# Mutating a nanobody against phosphoglycerate kinase

Target, phosphoglycerate kinase: MGLDMYAYRLKAAEGYSLPNTDVKFDLHEHDQFHYWRKHHDLHGWMRKVYECKGGTGPDFNCNSVRLEEEDLDALQVAILERQLPQTQGFFFGSNEPDDESDSDDLKFIQAARDAIREGYAVYYDSWW

Starting nanobody: QVQLQESGGGLVQAGGSLRLSCAASGSLSSNVVVGWYRQAPGKQREFVAISHYDMIYYAGSVKGRFTISRDNAKNTVYLQMNSLEPEDTAVYYCNVIRRSETYWGQGTQVTVSA

Predicted starting complex, target first:
Amino acid sequence: MGLDMYAYRLKAAEGYSLPNTDVKFDLHEHDQFHYWRKHHDLHGWMRKVYECKGGTGPDFNCNSVRLEEEDLDALQVAILERQLPQTQGFFFGSNEPDDESDSDDLKFIQAARDAIREGYAVYYDSWW
Amino acid sequence: QVQLQESGGGLVQAGGSLRLSCAASGSLSSNVVVGWYRQAPGKQREFVAISHYDMIYYAGSVKGRFTISRDNAKNTVYLQMNSLEPEDTAVYYCNVIRRSETYWGQGTQVTVSA
Repeated sequence: MGLDMYAYRLKAAEGYSLPNTDVKFDLHEHDQFHYWRKHHDLHGWMRKVYECKGGTGPDFNCNSVRLEEEDLDALQVAILERQLPQTQGFFFGSNEPDDESDSDDLKFIQAARDAIREGYAVYYDSWW
Repeated sequence: QVQLQESGGGLVQAGGSLRLSCAASGSLSSNVVVGWYRQAPGKQREFVAISHYDMIYYAGSVKGRFTISRDNAKNTVYLQMNSLEPEDTAVYYCNVIRRSETYWGQGTQVTVSA
């Protein structure tokens, strides 16, 4: 068991606006363009964005959140400045980001920006 | 395109306070990324603070002493700097990030005397 994390892209039917949180349709039927497993710092960041956008899911499990370019801009700064939530102090040790994790997250950010600029909505979802 | 103009810098004694302002030419929604950076003579620009929605992050060296805030109705970003130390002496820049592009102000000098 563990945290699985997904990014999806999709286009709304003409004339429909897509919700910011907790879509009612099955995201797994849409184009999955990124996957992470057990990236808890990123999941914590996504939870904060979800809550800022009005999300009320108590566990942030199977709760989707829409990411827009401004969110991706903030995420990029958070990664580059080492500002993602950290677990230091809870366990008398440190979780240090590594270059491979940062590189994967930056790859996601670029793919998500490309999708948004092509007219897609981008959603993060997870389950654990 | 966003134009930014900082103000509020000056000379202050150690332990003192200053409040920097940054006027933006465009609309600032709560989701727009705004931040403060600083550059001391002979050093690289370093991160000070960032705000995105209610998500606020500080460099460790200023956490607890500096507060970023914004008034979106006035399109203005603030940096309240308390308990200033000589090591805080730098040119302070505000920035806004829009569509992957970073827009900078011209900077305002802060000098903290011992």

Every structure and binding outcome described here was computed, not measured.

1. The first step combined Val33Ser, Tyr57Trp, Ile97Phe and Arg98Trp (numbered sequentially along the chain), and the variant was expected to be a weaker binder than the starting design. Trp57 reached target Trp45 and Ala74 and hydrogen-bonded to the Gln83 backbone, while Phe97 added target Val77. However, Ser33 lost valine's packing against target Asp73 and Ala74, and Trp98 only grazed the surface. The starting design remained the current lead.

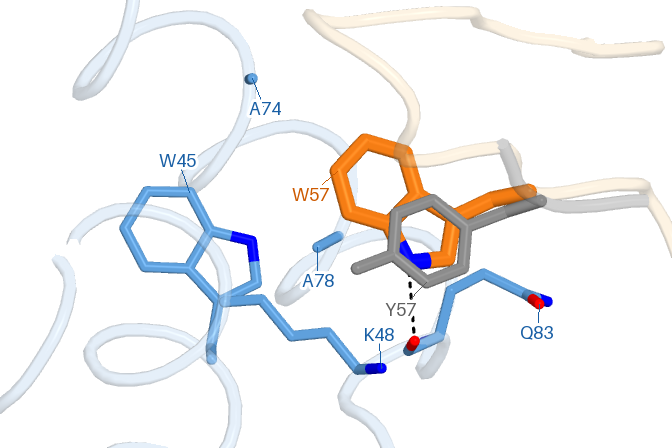
Tyr57Trp near target Trp45, Ala74 and Gln83, with the old side chain gray, the new one orange and target residues blue. Throughout, dashed lines are the polar contacts of just the one model drawn; some don't hold up in repeat predictions, and the text doesn't count them.

2. Val32Ile with Tyr57Leu gave a predicted stronger binder, which became the current lead. In CDR2, Leu57 rested against target Ala78, whereas tyrosine had lain against Gln83. Pairing an aliphatic side chain with alanine's methyl group may have helped. Residue 32 only brushed target Glu70 in either form, but neither mutation was tested alone.

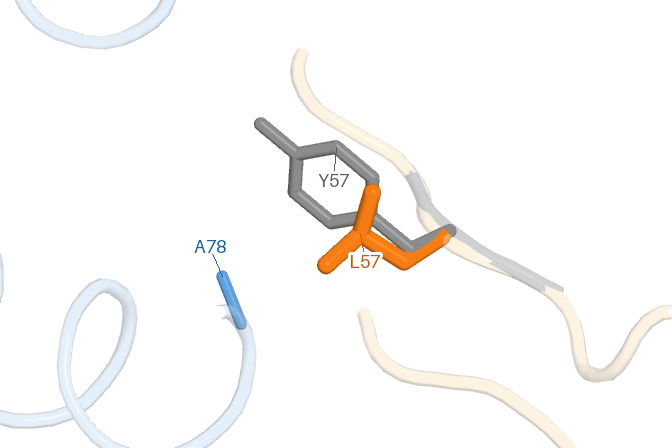
Tyr57Leu beside target Ala78, with the old binder overlaid on the new pose.

3. Arg99Tyr, in CDR3, left predicted binding about the same and was not kept. Tyrosine preserved the backbone hydrogen bond to target Arg117, made another to Asp73 and leaned on Glu69. Main-chain bonds need no particular side chain, which may explain the tolerance.

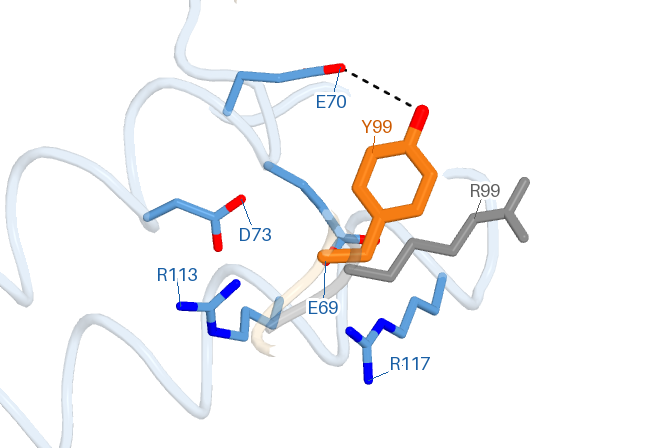
Arg99Tyr with target Glu69, Asp73 and Arg117.

4. Together, Asn31Arg, Val33Lys, Leu57Ile and Ser100Arg were expected to make a far weaker binder. Lys33 formed a salt bridge with target Asp73, and Arg100 formed one with target Glu68. Yet Arg100 also approached the like charge of target Arg66 and lost serine's hydrogen bonds. The nanobody shifted, and its Met55 left target Val49 and Cys52. The new ion pairs apparently could not offset the disruption, and the set was discarded.

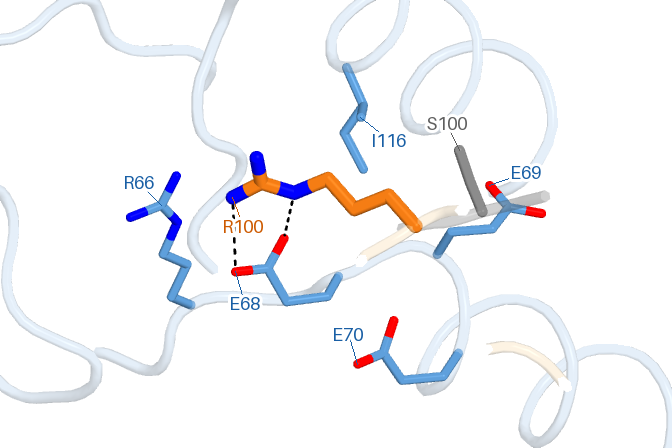
Ser100Arg near target Arg66, Glu68 and Glu69, with the old binder overlaid on the new pose.

5. Ser100Gly alone yielded a predicted stronger binder and joined the current lead. Glycine gave up serine's contact with target Arg113 and hydrogen bond to Arg117, but retained the backbone bond to Asp73. Its neighbor Arg99 gained packing against target Glu69 and its own backbone bond to Asp73. Glycine's flexibility may have let CDR3 settle better against this helix.

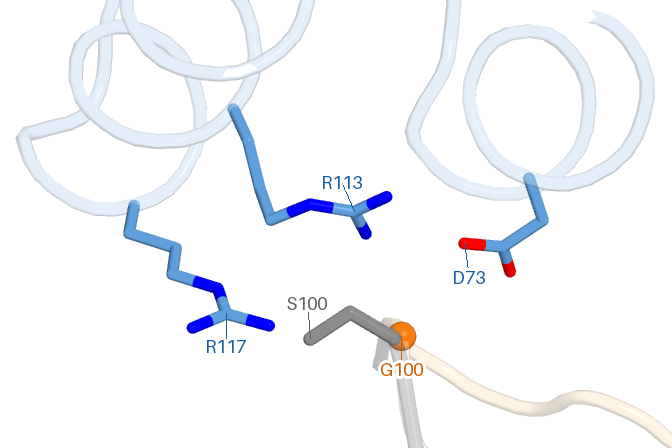
Ser100Gly with target Asp73, Arg113 and Arg117.

6. Pairing Tyr53Glu with Gly100Asn was expected to produce a weaker binder, and neither was retained. Asn100 added hydrogen bonds to target Gln76 and Arg113. In CDR2, however, the Tyr53 ring had covered target Cys52 and Lys53, while glutamate scarcely reached Cys52. Losing the ring, the glycine or both could have outweighed the new bonds.

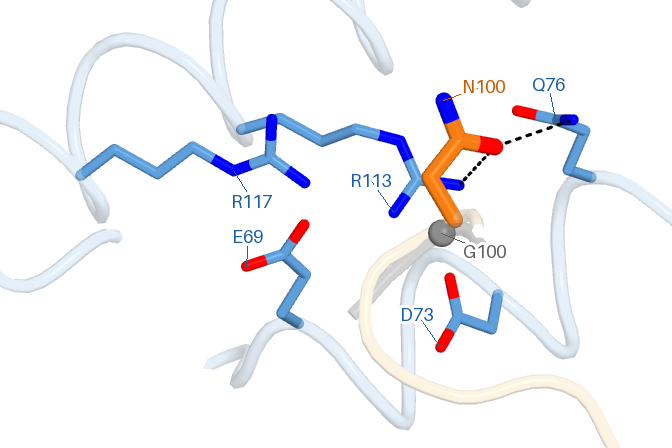
Gly100Asn with target Asp73, Gln76 and Arg113.

7. Ile32Asn and Ile97Leu gave a predicted weaker binder, leaving the current lead unchanged. Their own contacts did not explain this: residue 32 still skimmed target Glu70, and residue 97 still met Asp73. Binder Arg99 lost its packing against target Glu69, so the effect may have been indirect.

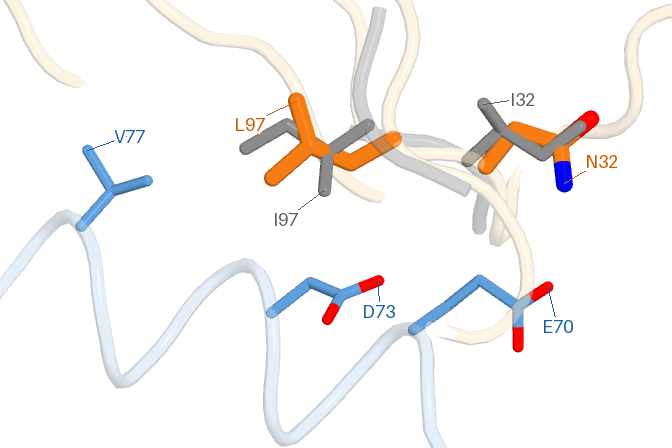
Ile97Leu and Ile32Asn with target Glu70, Asp73 and Val77.

8. The variant carrying Val33Ile, His52Lys, Ile97Asn and Gly100Lys was expected to be a far weaker binder and was dropped. The original residues, spread over all three CDRs, had engaged the target helix from Glu70 to Ala74. The variant could not be placed reliably on the target, so its contacts could not be interpreted.

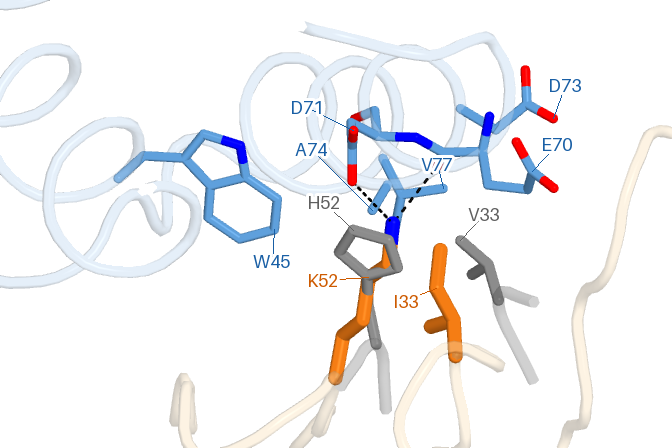
His52Lys and Val33Ile with target Asp71, Asp73 and Ala74.

9. His52Asn by itself made a far weaker binder in the prediction and was rejected. Histidine had hydrogen-bonded to target Asp71 while nestling against Glu70, Asp71 and Ala74. Asparagine kept only the Ala74 contact. Although it can also donate hydrogen bonds, it was probably too short to replace the ring.

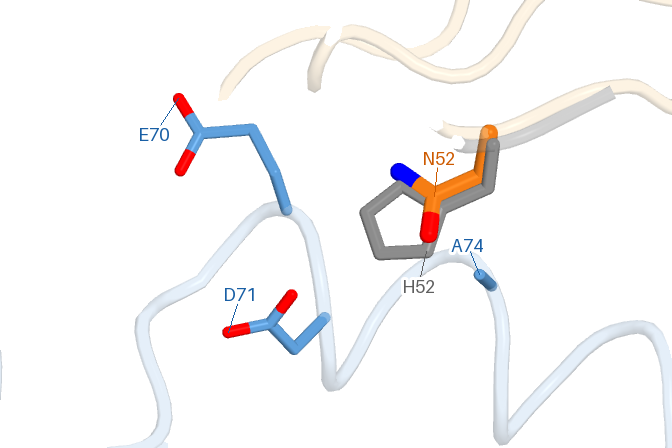
His52Asn with target Glu70, Asp71 and Ala74.

10. This step introduced His52Tyr, Leu57Asp, Ile97Leu and Arg99Gly, and a weaker binder was predicted. Tyr52 maintained the hydrogen bond to target Asp71, and Leu97 added target Val77. Asp57 exchanged target Ala78 for Gln83, while Gly99 forfeited a salt bridge with target Glu69 and a backbone bond to Asp73. No single mutation could be blamed, and none was carried forward.

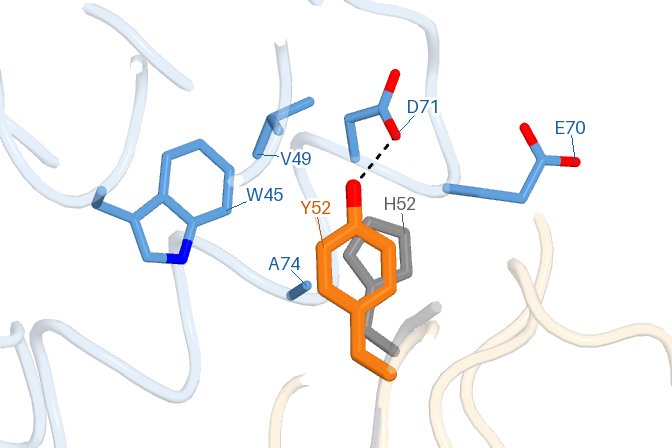
His52Tyr with target Trp45, Asp71 and Ala74.

11. With Val33Pro, His52Gln, Tyr53Phe and Ile97Gln, the nanobody was expected to be a weaker binder, so the current lead stood. Gln52 still hydrogen-bonded to target Asp71 but packed only against Ala74, and Pro33 traded target Asp73 for Glu70. Phe53 and Gln97 kept their predecessors' partners. Losses elsewhere may have contributed, including binder Met55's contact with target Trp45 and binder Arg99's salt bridge.

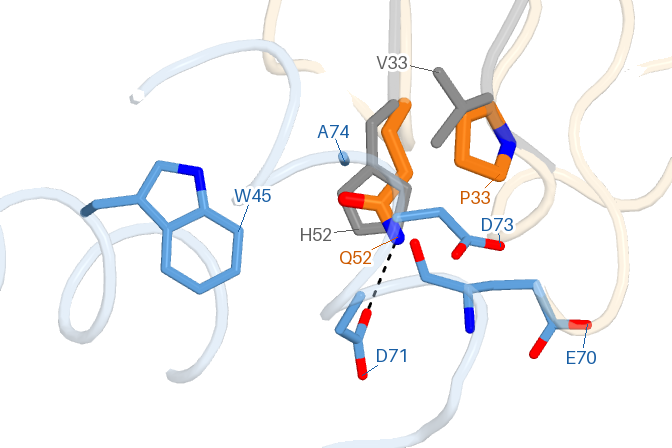
His52Gln and Val33Pro with target Glu70, Asp71 and Ala74.

12. Val33Thr, Leu57Tyr, Ile97Leu and Thr102Asn produced a predicted weaker binder and were set aside. Thr33 met target Asp73 and Ala74 more loosely than valine had, and Tyr57 left target Ala78 for Gln83. Leu97 stayed against target Asp73, while residue 102 had no consistent partner before or after. The individual effects remained unresolved.

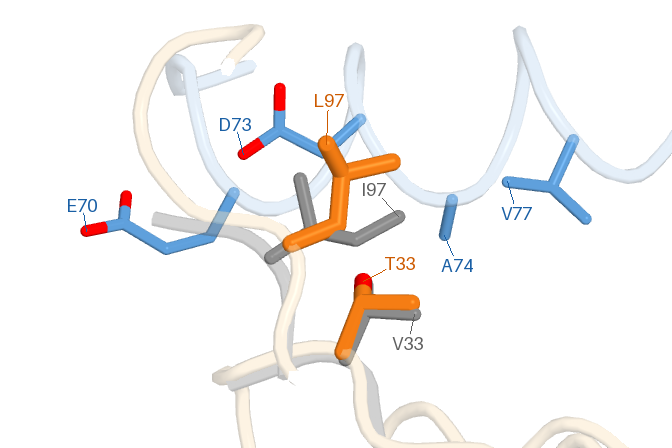
Val33Thr and Ile97Leu with target Asp73, Ala74 and Val77.

13. The Leu57Glu variant was expected to bind about as well as the current lead and was not adopted. Glutamate replaced the contact with target Ala78 by a salt bridge to Lys48 and packing against Gln83. Elsewhere, binder Phe47 lost target Val77, and binder Arg99 lost its bond to target Asp73. The gains and losses seemed to cancel.

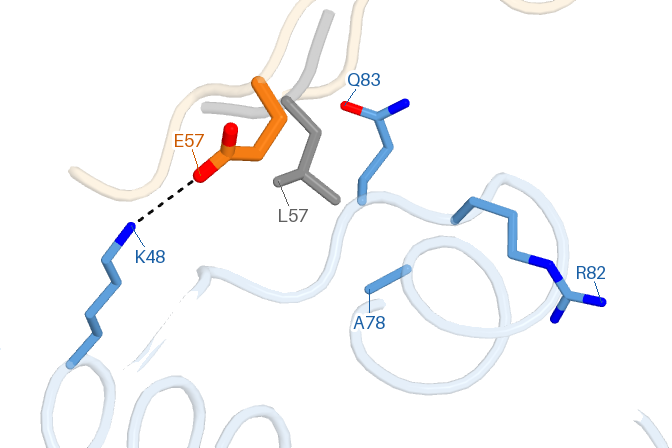
Leu57Glu with target Lys48, Ala78 and Gln83.

14. Combining Val33Thr, His52Tyr, Met55Ile and Arg99Tyr was expected to give a stronger binder, and all four entered the current lead. Tyr52 kept the hydrogen bond to target Asp71 and reached Trp45, which binder Ile55 and Leu57 also contacted. Tyr99 gave up the salt bridge to target Glu69, but hydrogen-bonded to Glu70 and removed a positive charge near target Arg117. Thr33 made only light contact. Hydrophobic clustering around target Trp45 was a plausible benefit, though this step did not isolate it.

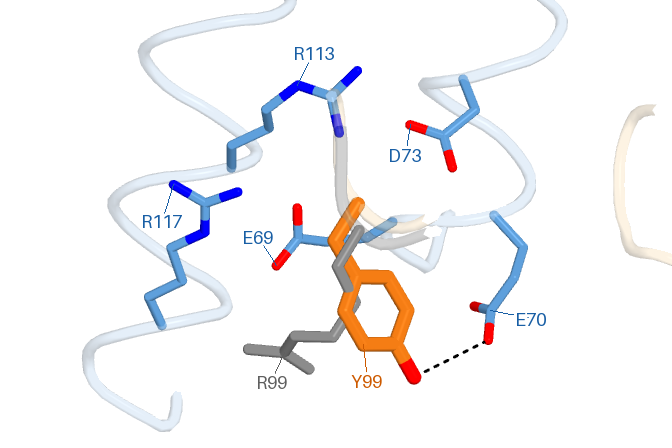
Arg99Tyr with target Glu69, Glu70, Asp73 and Arg117.

15. Thr33Trp, in CDR1, led to a predicted far weaker binder and was not kept. The indole pressed against target Asp73 and Ala74, which threonine had only skimmed. Surrounding contacts rearranged: binder Ile50 moved from target Val77 to Ala74, binder Asn31 lost target Glu70, and framework Phe47 exchanged target Gln83 for Val77. The bulky ring probably disturbed its neighbors' fit.

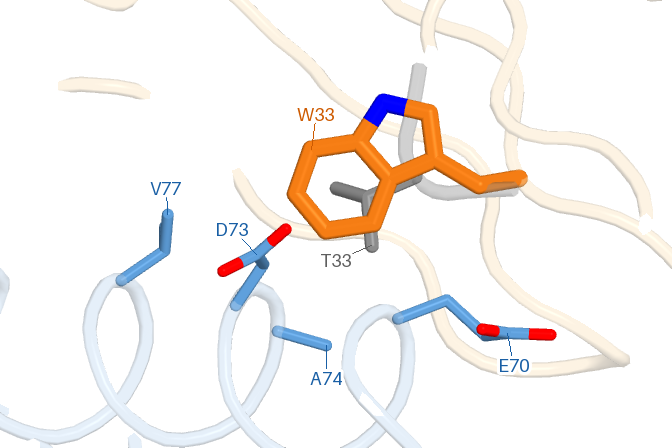
Thr33Trp with target Glu70, Asp73, Ala74 and Val77.

The best design came from step 14 and was expected to be a far stronger binder than the starting nanobody, with a confidently modelled interface. It carried Val32Ile, Val33Thr, His52Tyr, Met55Ile, Tyr57Leu, Arg99Tyr and Ser100Gly.

Final nanobody: QVQLQESGGGLVQAGGSLRLSCAASGSLSSNITVGWYRQAPGKQREFVAISYYDIILYAGSVKGRFTISRDNAKNTVYLQMNSLEPEDTAVYYCNVIRYGETYWGQGTQVTVSA

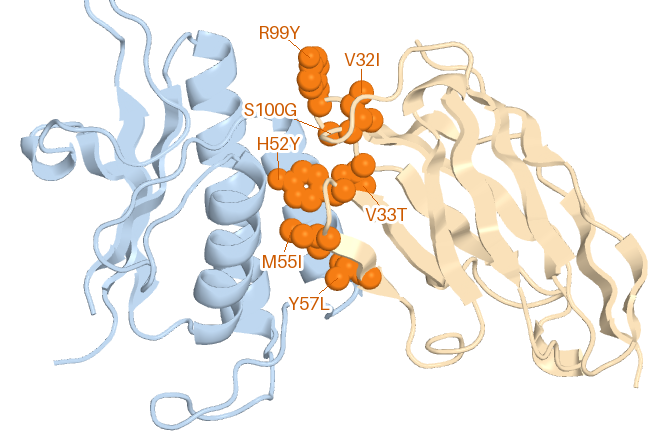
The final complex, with the target pale blue, the binder pale orange and side chains that differ from the start as orange spheres.

The predictions favored a CDR2 with a hydrogen-bonding ring, histidine or tyrosine, at position 52 facing target Asp71. Beside it, the best design placed aromatic Tyr53 over target Cys52 and Lys53, and aliphatic Ile55 and Leu57 around target Trp45, although position 57 also accepted glutamate. Binder Phe47 and Ile50 extended the packing to target Val77, Glu81 and Gln83.

In CDR3, the predictions favored backbone bonds to target Asp73 and Arg117, with tyrosine or arginine at position 99 and glycine at 100. Isoleucine was the safest choice at 97, though its replacements were only tested alongside other mutations. Position 33 suited a modest side chain such as valine or threonine. The clearest things to avoid were tryptophan at 33 and asparagine at 52, while both sets that added several positive charges were also predicted to bind far more weakly, despite the acidic target helix.